Student: The target is a DUF6129 domain-containing protein from Pseudomonadota: MMTPEQLASVVEQVTQHGLADSNLTYLRAHFPELHFTWCMDDDVCGPQPAAQGKGFNVYLVDGSNHCLCFTPSLEAASGVVIAELGEDDD

The starting binder is an antibody Fv: VH: QVQLVQSGAEVKKPGASVKVSCKASGYLSRRSVIHWVRQAPGQGLEWMGWIYVGNGFTNYAQKVQGRVTMTADTSTSTAYMDLRSLRSDDTAVYYCARENLRDTDDVWGQGTTVTVSS VL: DIVMTQTPLSLSVTPGQPASISCKSSQSVQFPDGKNYLYWYLQKPGQPPQLLIYEGSNRASGVPDRFSGSGSGTDFTLKISRVEAEDVGIYYCMQNFKLPDTFGQGTKVEIK

Here is the predicted structure of the unmutated complex.
């Protein structure tokens, strides 16, 4: 379960400090209840972003099963996928 | 070389709005961040906000929050800053500046003088 | 807001002599990975600002090597090893560690 405030904080942190491994370590330390995955946005198929930031999209995931599944619901979310936007999409 | 060309000088009365344009000479990459920075006469630089062109995400300085809207139109390679409810202390030169997330090059427009007077 | 304080506010330099400008932030602009969110700009007379130094110490493209940045955390310095006539203008430091982005008040560099 995520709150809107937690999602906003994650978006701000990634916007200000980027998609570096150091920032993912920081996020995991400060939100230990949340799962964090980084990927390229090209690798995400299907869901709409739950939030957008400076050069990235955020998708919600539910890890209550043996795998991570996208969810549109903050209430069902146990983590996020932070997906870096690629180069020009002609 | 990329250049940013801004719209011409404006004279406005208090309470009016101004919309400054900032056109890129090439195309405006979706990875561009357009900052808006203003400079009152004889004063230093004041950051107003930025827009990420690729998804339209914006951040505004608190001092102008609620009065400013920043947009970008990739089809015309033009960014816009719309400042409403103008006050005399909004008199300044307004600059746009491009940051590209994948490189450290920095490009500034020539500036647009906005004068707000009764 | 992070307050950026520059010293001196004005500097008159004989051509060919060094110049040094200090920028102090009211709180650290360094992330735990060591990156400093600190930038130096030059605004020449009648021109928009131009980037000189990014991330505390890296010269921007096309910036002469007589410009160097140093420091970390809260204390940063811009040095010009030999001031030339084209270096006249107002120098600003800027941070983007924490919103809002903020500039120092500026240091005017003149040739005497």
């Amino acid at each position: 379960m995520m709150t809107p405030e937690q999602l906003a904080s994650v978006v701000e942190q990634v916007t200000q400090h980027g998609l570096a491994d150091s920032n993912l370590t920081y996020l995991r330390a400060h939100f230990p209840e949340l799962h964090f995955t980084w990927c390229m946005d090209d690798d995400v198929c299907g869901p709409q972003p739950a939030a957008q930031g400076k050069g990235f999209n955020v998708y919600l995931v539910d890890g209550s099963n043996h795998c991570l599944c996208f969810t549109p619901s903050l209430e069902a979310a146990s983590g996020v996928v932070i997906a870096e936007l690629g180069e020009d999409d002609d | 070389q990329v250049q940013l060309v801004q719209s011409g000088a404006e004279v406005k009365k208090p309470g009016a709005s101004v919309k400054v344009s900032c056109k890129a000479s090439g195309y405006l990459s979706r990875r561009s961040v357009i900052h808006w920075v203003r400079q009152a006469p004889g004063q230093g630089l004041e950051w107003m906000g930025w827009i990420y062109v690729g998804n339209g995400f914006t951040n505004y300085a608190q001092k102008v929050q609620g009065r400013v809207t920043m947009t970008a139109d990739t089809s015309t390679s033009t960014a816009y800053m719309d400042l409403r409810s103008l006050r005399s202390d909004d008199t300044a030169v307004y600059y746009c500046a491009r940051e590209n997330l994948r490189d450290t090059d920095d490009v500034w427009g020539q500036g647009t003088t906005v004068t707000v007077s009764s | 807001d992070i307050v950026m304080t520059q010293t001196p506010l004005s500097l008159s330099v004989t051509p060919g002599q060094p110049a040094s400008i200090s920028c102090k932030s009211s709180q650290s602009v360094q992330f735990p990975d060591g990156k400093n969110y600190l930038y130096w700009y030059l605004q020449k007379p009648g021109q928009p600002p131009q980037l000189l130094i990014y991330e505390g110490s890296n010269r921007a493209s096309g910036v002469p090597d007589r410009f160097s940045g140093s420091g970390s955390g809260t204390d940063f310095t811009l040095k010009i090893s030999r001031v030339e006539a084209e270096d006249v203008g107002i120098y600003y430091c800027m941070q983007n560690f924490k919103l809002p982005d903020t500039f120092g008040q500026g240091t005017k560099v003149e040739i005497k």

Where do they meet?

Tutor: Structures and binding effects here are all computed, so experiments might disagree. HC and LC mark the binder's heavy and light chains, each numbered sequentially. HC Val33, Trp50, Tyr52 and Leu101 surround target Lys54, a loop residue that forms a salt bridge with HC Glu99. HC Arg102 pairs with target Glu84, while LC Phe31 lies against the target's helical residues His17, Ser22, Asn23 and Tyr26.

Student: Is the effect of HC tyrosine 52 to leucine with LC lysine 98 to threonine positive, negative, or null?

Tutor: Strongly negative for predicted affinity. HC Tyr52 rests against target Lys54 and Gly55, whereas LC Lys98 only grazes target Gln16. The variant has no reliable placement, perhaps because it lacks the flat ring.

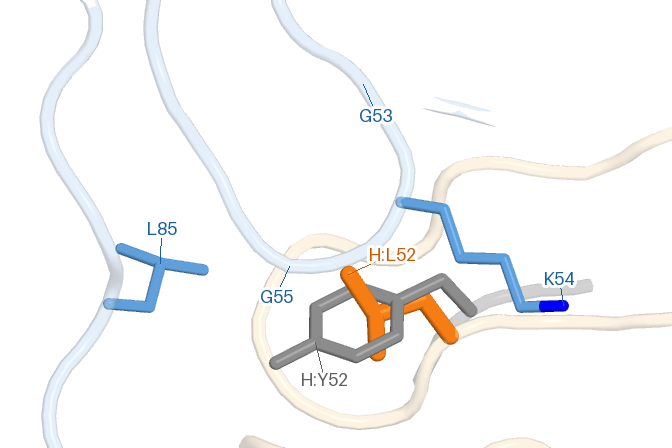
HC tyrosine 52 to leucine near target Lys54 and Gly55, with the old side chain gray, the new one orange and target residues blue. Dashes in these pictures mark polar contacts in a single prediction; the discussion ignores those that don't recur across predictions.

Student: What would you expect from HC arginine 30 to threonine, HC phenylalanine 57 to histidine and LC phenylalanine 31 to threonine?

Tutor: Expect much weaker binding. The original phenylalanines cover target Gln52 and Gly53 and the helical patch, respectively; the arginine merely brushes target Asp88. With no trustworthy new pose, blame is hard to assign.

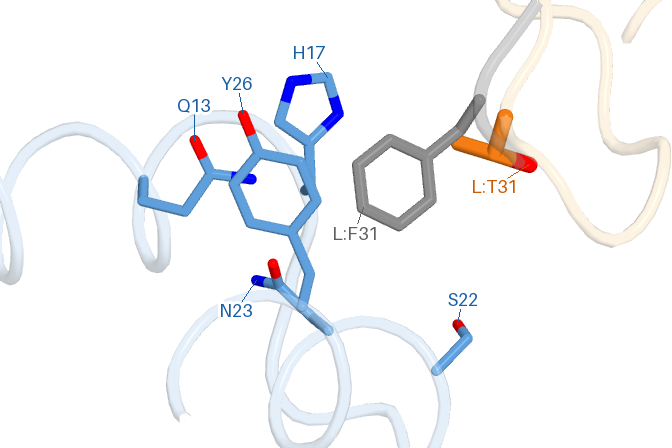
LC phenylalanine 31 to threonine near target His17 and Tyr26, overlaid on the earlier pose.

Student: Would HC tyrosine 27 to serine with LC phenylalanine 31 to glutamine tighten or loosen the grip?

Tutor: Loosen it greatly, the prediction says, leaving no convincing complex. HC Tyr27 hardly reaches target Asp88, so the likelier cause is flexible, polar glutamine replacing the ring on the helical patch.

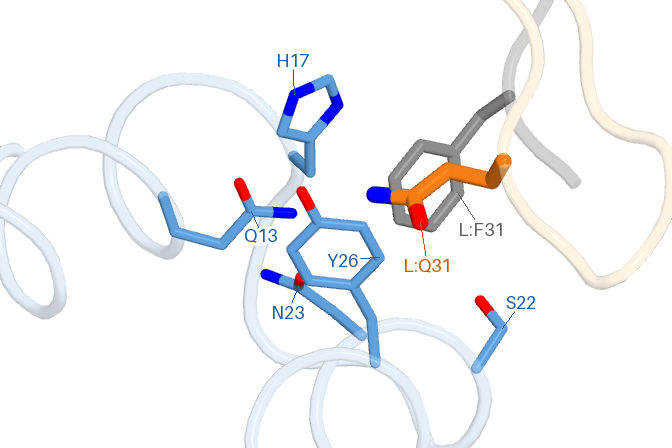
LC phenylalanine 31 to glutamine near target His17 and Tyr26.

Student: How do HC asparagine 55 to glycine, HC asparagine 59 to phenylalanine and LC tyrosine 37 to tryptophan affect affinity?

Tutor: Very negatively, as modelled. Originally HC Asn55 hydrogen-bonds to the target's Gly53 backbone and LC Tyr37 to target His17; HC Asn59 has no lasting contact. Lost bonds or added bulk could matter, but the new arrangement is uncertain.

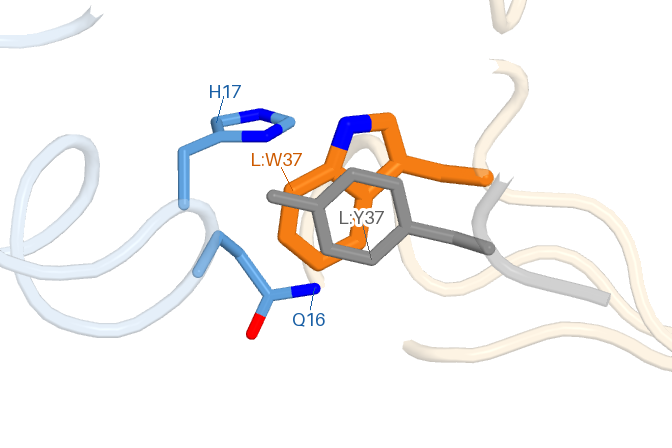
LC tyrosine 37 to tryptophan beside target Gln16 and His17.

Student: What should I expect from HC arginine 31 to lysine with HC asparagine 59 to aspartate?

Tutor: Expect roughly unchanged binding. Lysine keeps the contact with target Glu87 and adds a salt bridge, while aspartate stays unengaged. The bridge brings no evident net gain.

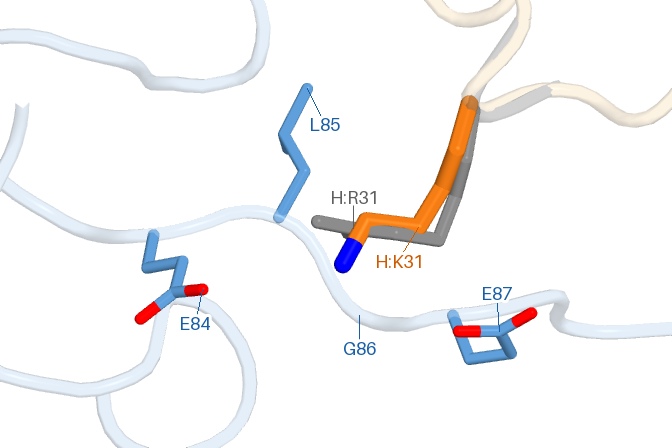
HC arginine 31 to lysine near target Glu87.

Student: Would HC arginine 31 to threonine, valine 33 to aspartate and tyrosine 52 to glutamine tighten or loosen it?

Tutor: Loosen it sharply in the prediction, with no dependable pose. The arginine meets target Glu87 and the others flank target Lys54. Polar replacements may suit that lysine's hydrocarbon stem poorly, even though aspartate complements its charge.

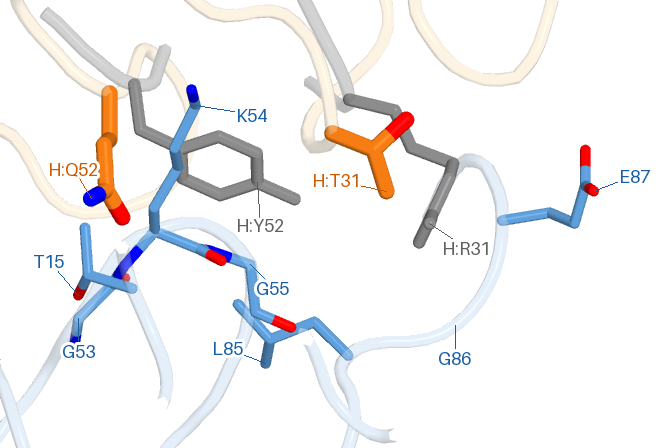
HC tyrosine 52 to glutamine and arginine 31 to threonine near target Lys54 and Glu87, overlaid on the earlier pose.

Student: Is HC arginine 30 to asparagine with HC phenylalanine 57 to leucine positive, negative, or null?

Tutor: About null for computed affinity, so the start remains the best design so far. HC Asn30 gains a backbone hydrogen bond to target Asp88, while HC Leu57 keeps target Gly53 but loses Gln52. These may offset each other.

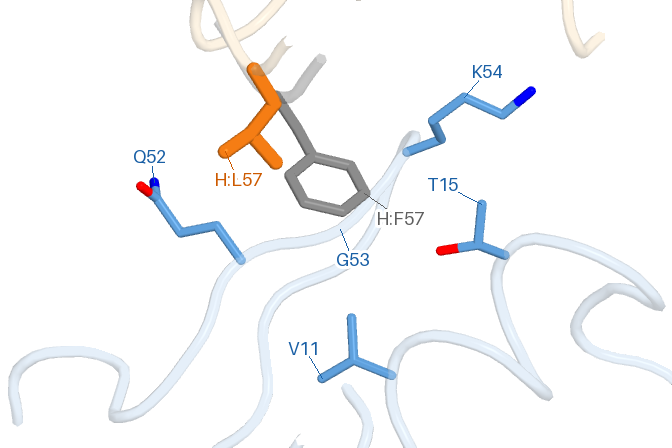
HC phenylalanine 57 to leucine near target Gln52 and Gly53.

Student: What would you expect from HC tyrosine 52 to phenylalanine with HC phenylalanine 57 to valine?

Tutor: Expect much stronger binding; both substitutions carry forward. HC Phe52 still meets target Lys54 and Gly55, and HC Val57 still meets target Gln52 and Gly53, so contacts don't explain the gain. Shedding a hydroxyl, trimming bulk, or both may ease the fit.

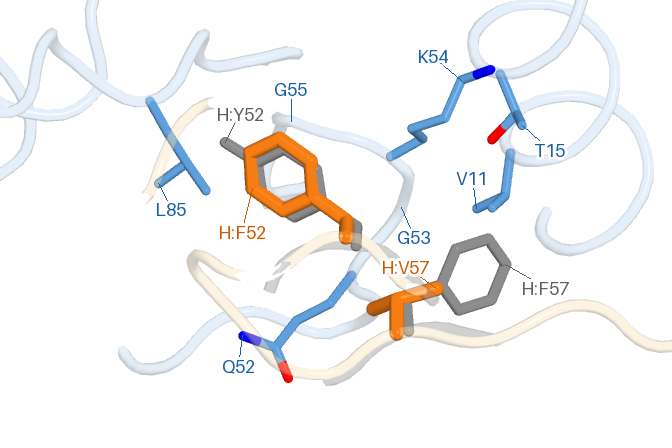
HC tyrosine 52 to phenylalanine and phenylalanine 57 to valine along target Gln52 to Gly55.

Student: Would HC arginine 30 to asparagine with HC phenylalanine 52 to threonine tighten that design's grip?

Tutor: Loosen it, by prediction. HC Asn30 newly skims target Leu85, Gly86 and Asp88. HC Thr52 trades ring packing for a hydrogen bond to the target's Gly55 backbone, and LC Phe97 loses its backbone bond to target His17. Contacts gained by HC Ser29 and Asn55 apparently cannot compensate.

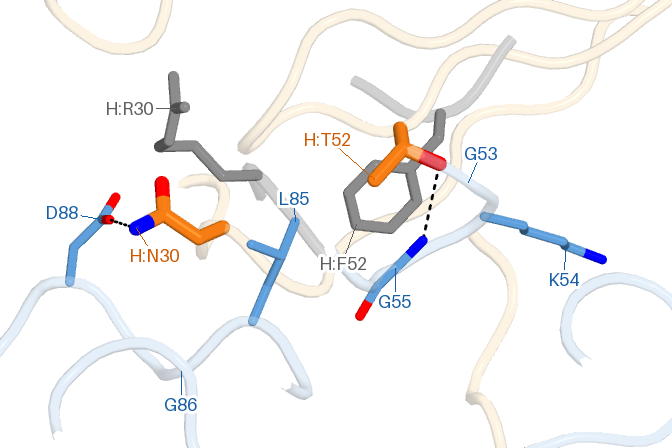
HC phenylalanine 52 to threonine and arginine 30 to asparagine near target Gly55 and Asp88.

Student: What is the effect of HC arginine 102 to methionine with LC tyrosine 37 to serine?

Tutor: Heavily negative for modelled binding, with no credible placement. Neutral methionine cannot replace the arginine's salt bridges to target Glu84 and Glu87, and serine is probably too short to reach target His17.

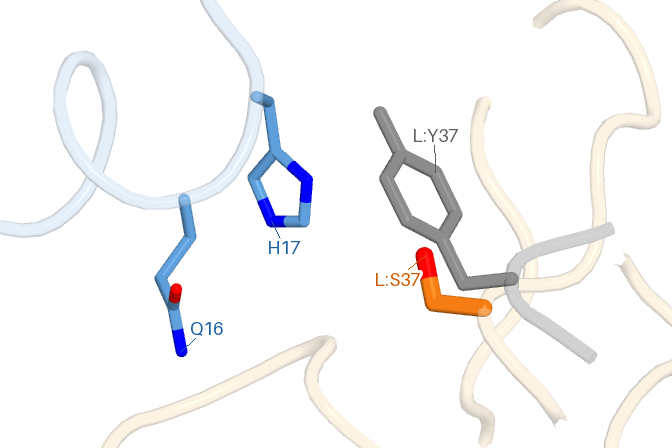
LC tyrosine 37 to serine beside target Gln16 and His17.

Student: What should I expect from HC phenylalanine 52 to aspartate, LC tyrosine 37 to histidine and LC lysine 98 to arginine?

Tutor: Expect far weaker binding. HC Asp52 still touches target Lys54 and bonds to the Gly55 backbone, but LC His37 loses the hydrogen bond to target His17. LC Arg98, like the lysine, grazes target Gln16. Replacing the larger rings seemingly outweighs new polar contacts from HC Arg30 and Asn55.

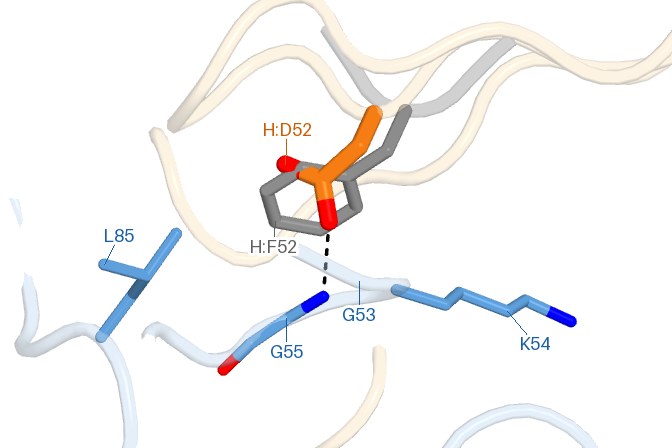
HC phenylalanine 52 to aspartate near target Lys54 and Gly55.

Student: Would HC phenylalanine 52 to arginine with LC phenylalanine 31 to leucine tighten or loosen the grip?

Tutor: Loosen it severely, as computed, and no pose is reliable. Arginine may repel target Lys54, and leucine probably covers less of the helical patch.

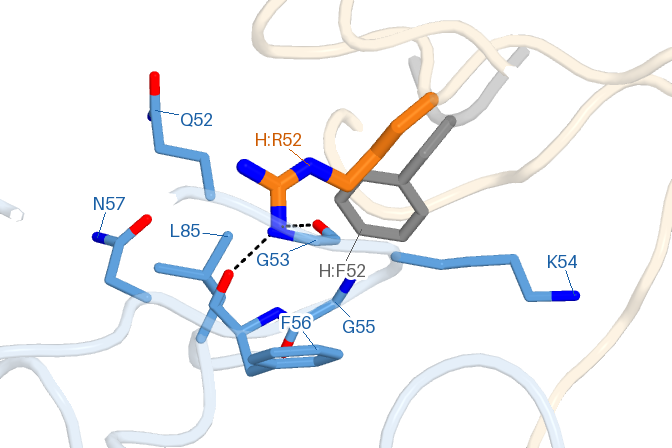
HC phenylalanine 52 to arginine near target Lys54 and Gly55.

Student: Is HC arginine 102 to glycine with LC phenylalanine 31 to leucine positive, negative, or null?

Tutor: Negative for predicted affinity. Glycine gives up the bridges to target Glu84 and Glu87; leucine keeps target His17 and Tyr26 but loses Ser22 and Asn23. Either loss could matter, despite a new bridge from HC Arg30 to target Asp88.

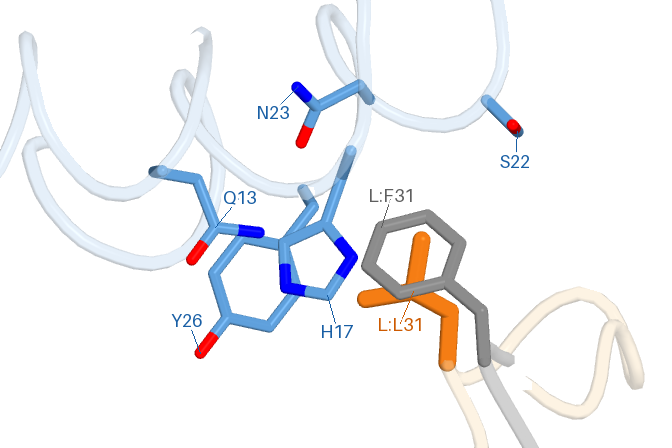
LC phenylalanine 31 to leucine near target His17 and Tyr26.

Student: What would you expect from HC serine 29 to arginine with LC leucine 99 to asparagine?

Tutor: Expect stronger binding; this becomes the best design so far. HC Arg29 newly brushes target Asp88, and HC Arg31 gains contact with target Gly86. LC Asn99 exchanges packing against target Gln16 for glancing contact with Glu12 and Gln16. These modest shifts don't clearly explain the improvement.

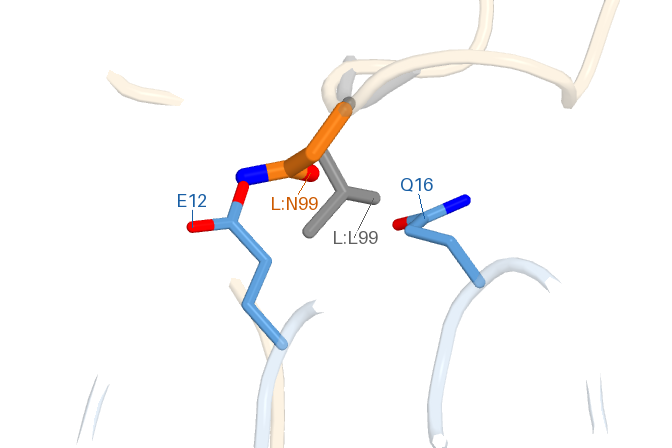
LC leucine 99 to asparagine near target Glu12 and Gln16.

Student: Would HC arginine 30 to tryptophan with LC phenylalanine 31 to valine tighten or loosen it?

Tutor: Loosen it greatly, in the model. Tryptophan leans on target Glu87, abandoning the backbone bond to Asp88. Valine retains only target His17, to which LC Tyr37 no longer hydrogen-bonds. Uncovering the helical patch plausibly contributes.

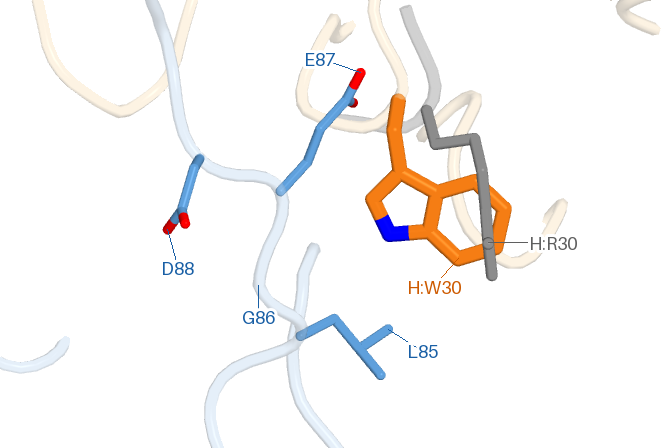
HC arginine 30 to tryptophan near target Glu87 and Asp88.

Student: Is the effect of HC arginine 29 to serine, asparagine 100 to arginine and aspartate 105 to methionine positive, negative, or null?

Tutor: Positive for predicted affinity, and this step is kept. HC Ser29 grazes target Asp90 instead of Asp88, while HC positions 100 and 105 make no lasting contact before or after. HC Arg31 loses target Gly86, but HC Leu101 gains target Gly55, and HC Arg102 reaches target Gly18 and bonds to the Lys54 backbone. The benefit may be indirect, through a repositioned binder loop.

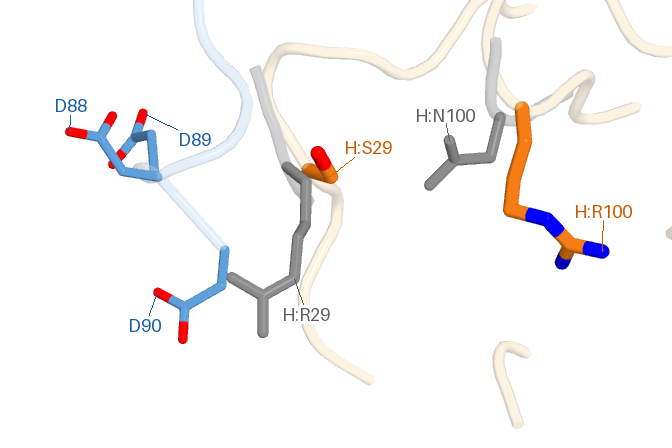
HC arginine 29 to serine and asparagine 100 to arginine, with target Asp88, Asp89 and Asp90.

Student: Which design is best overall?

Tutor: The one carrying HC Phe52, Val57, Arg100 and Met105 with LC Asn99, predicted to bind far better than the start: VH: QVQLVQSGAEVKKPGASVKVSCKASGYLSRRSVIHWVRQAPGQGLEWMGWIFVGNGVTNYAQKVQGRVTMTADTSTSTAYMDLRSLRSDDTAVYYCARERLRDTMDVWGQGTTVTVSS VL: DIVMTQTPLSLSVTPGQPASISCKSSQSVQFPDGKNYLYWYLQKPGQPPQLLIYEGSNRASGVPDRFSGSGSGTDFTLKISRVEAEDVGIYYCMQNFKNPDTFGQGTKVEIK

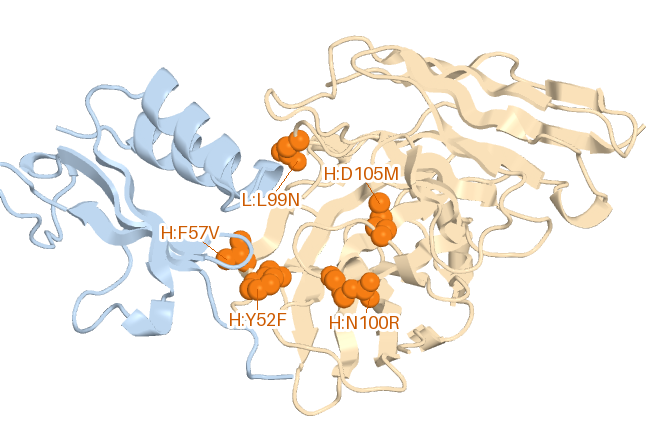
The final complex, with the target pale blue, the binder pale orange and side chains differing from the start as orange spheres.

Student: What does this target want from a binder?

Tutor: The predictions favor hydrophobic packing around target Lys54 from HC Val33, Trp50, Phe52 and Leu101, with HC Glu99 matching its charge. HC Phe52 does well alongside compact HC Val57. On the helices, they favor aromatic LC Phe31 and hydrogen-bonding LC Tyr37 against target His17. Near target Glu84, they favor positive side chains, supplied by HC Arg31 and Arg102.

They disfavor variants that lose the ring at HC 52 or LC 31, or replace LC Tyr37 or HC Arg102, even when new polar contacts appear. Because every step combines substitutions, these single-position preferences remain inferences.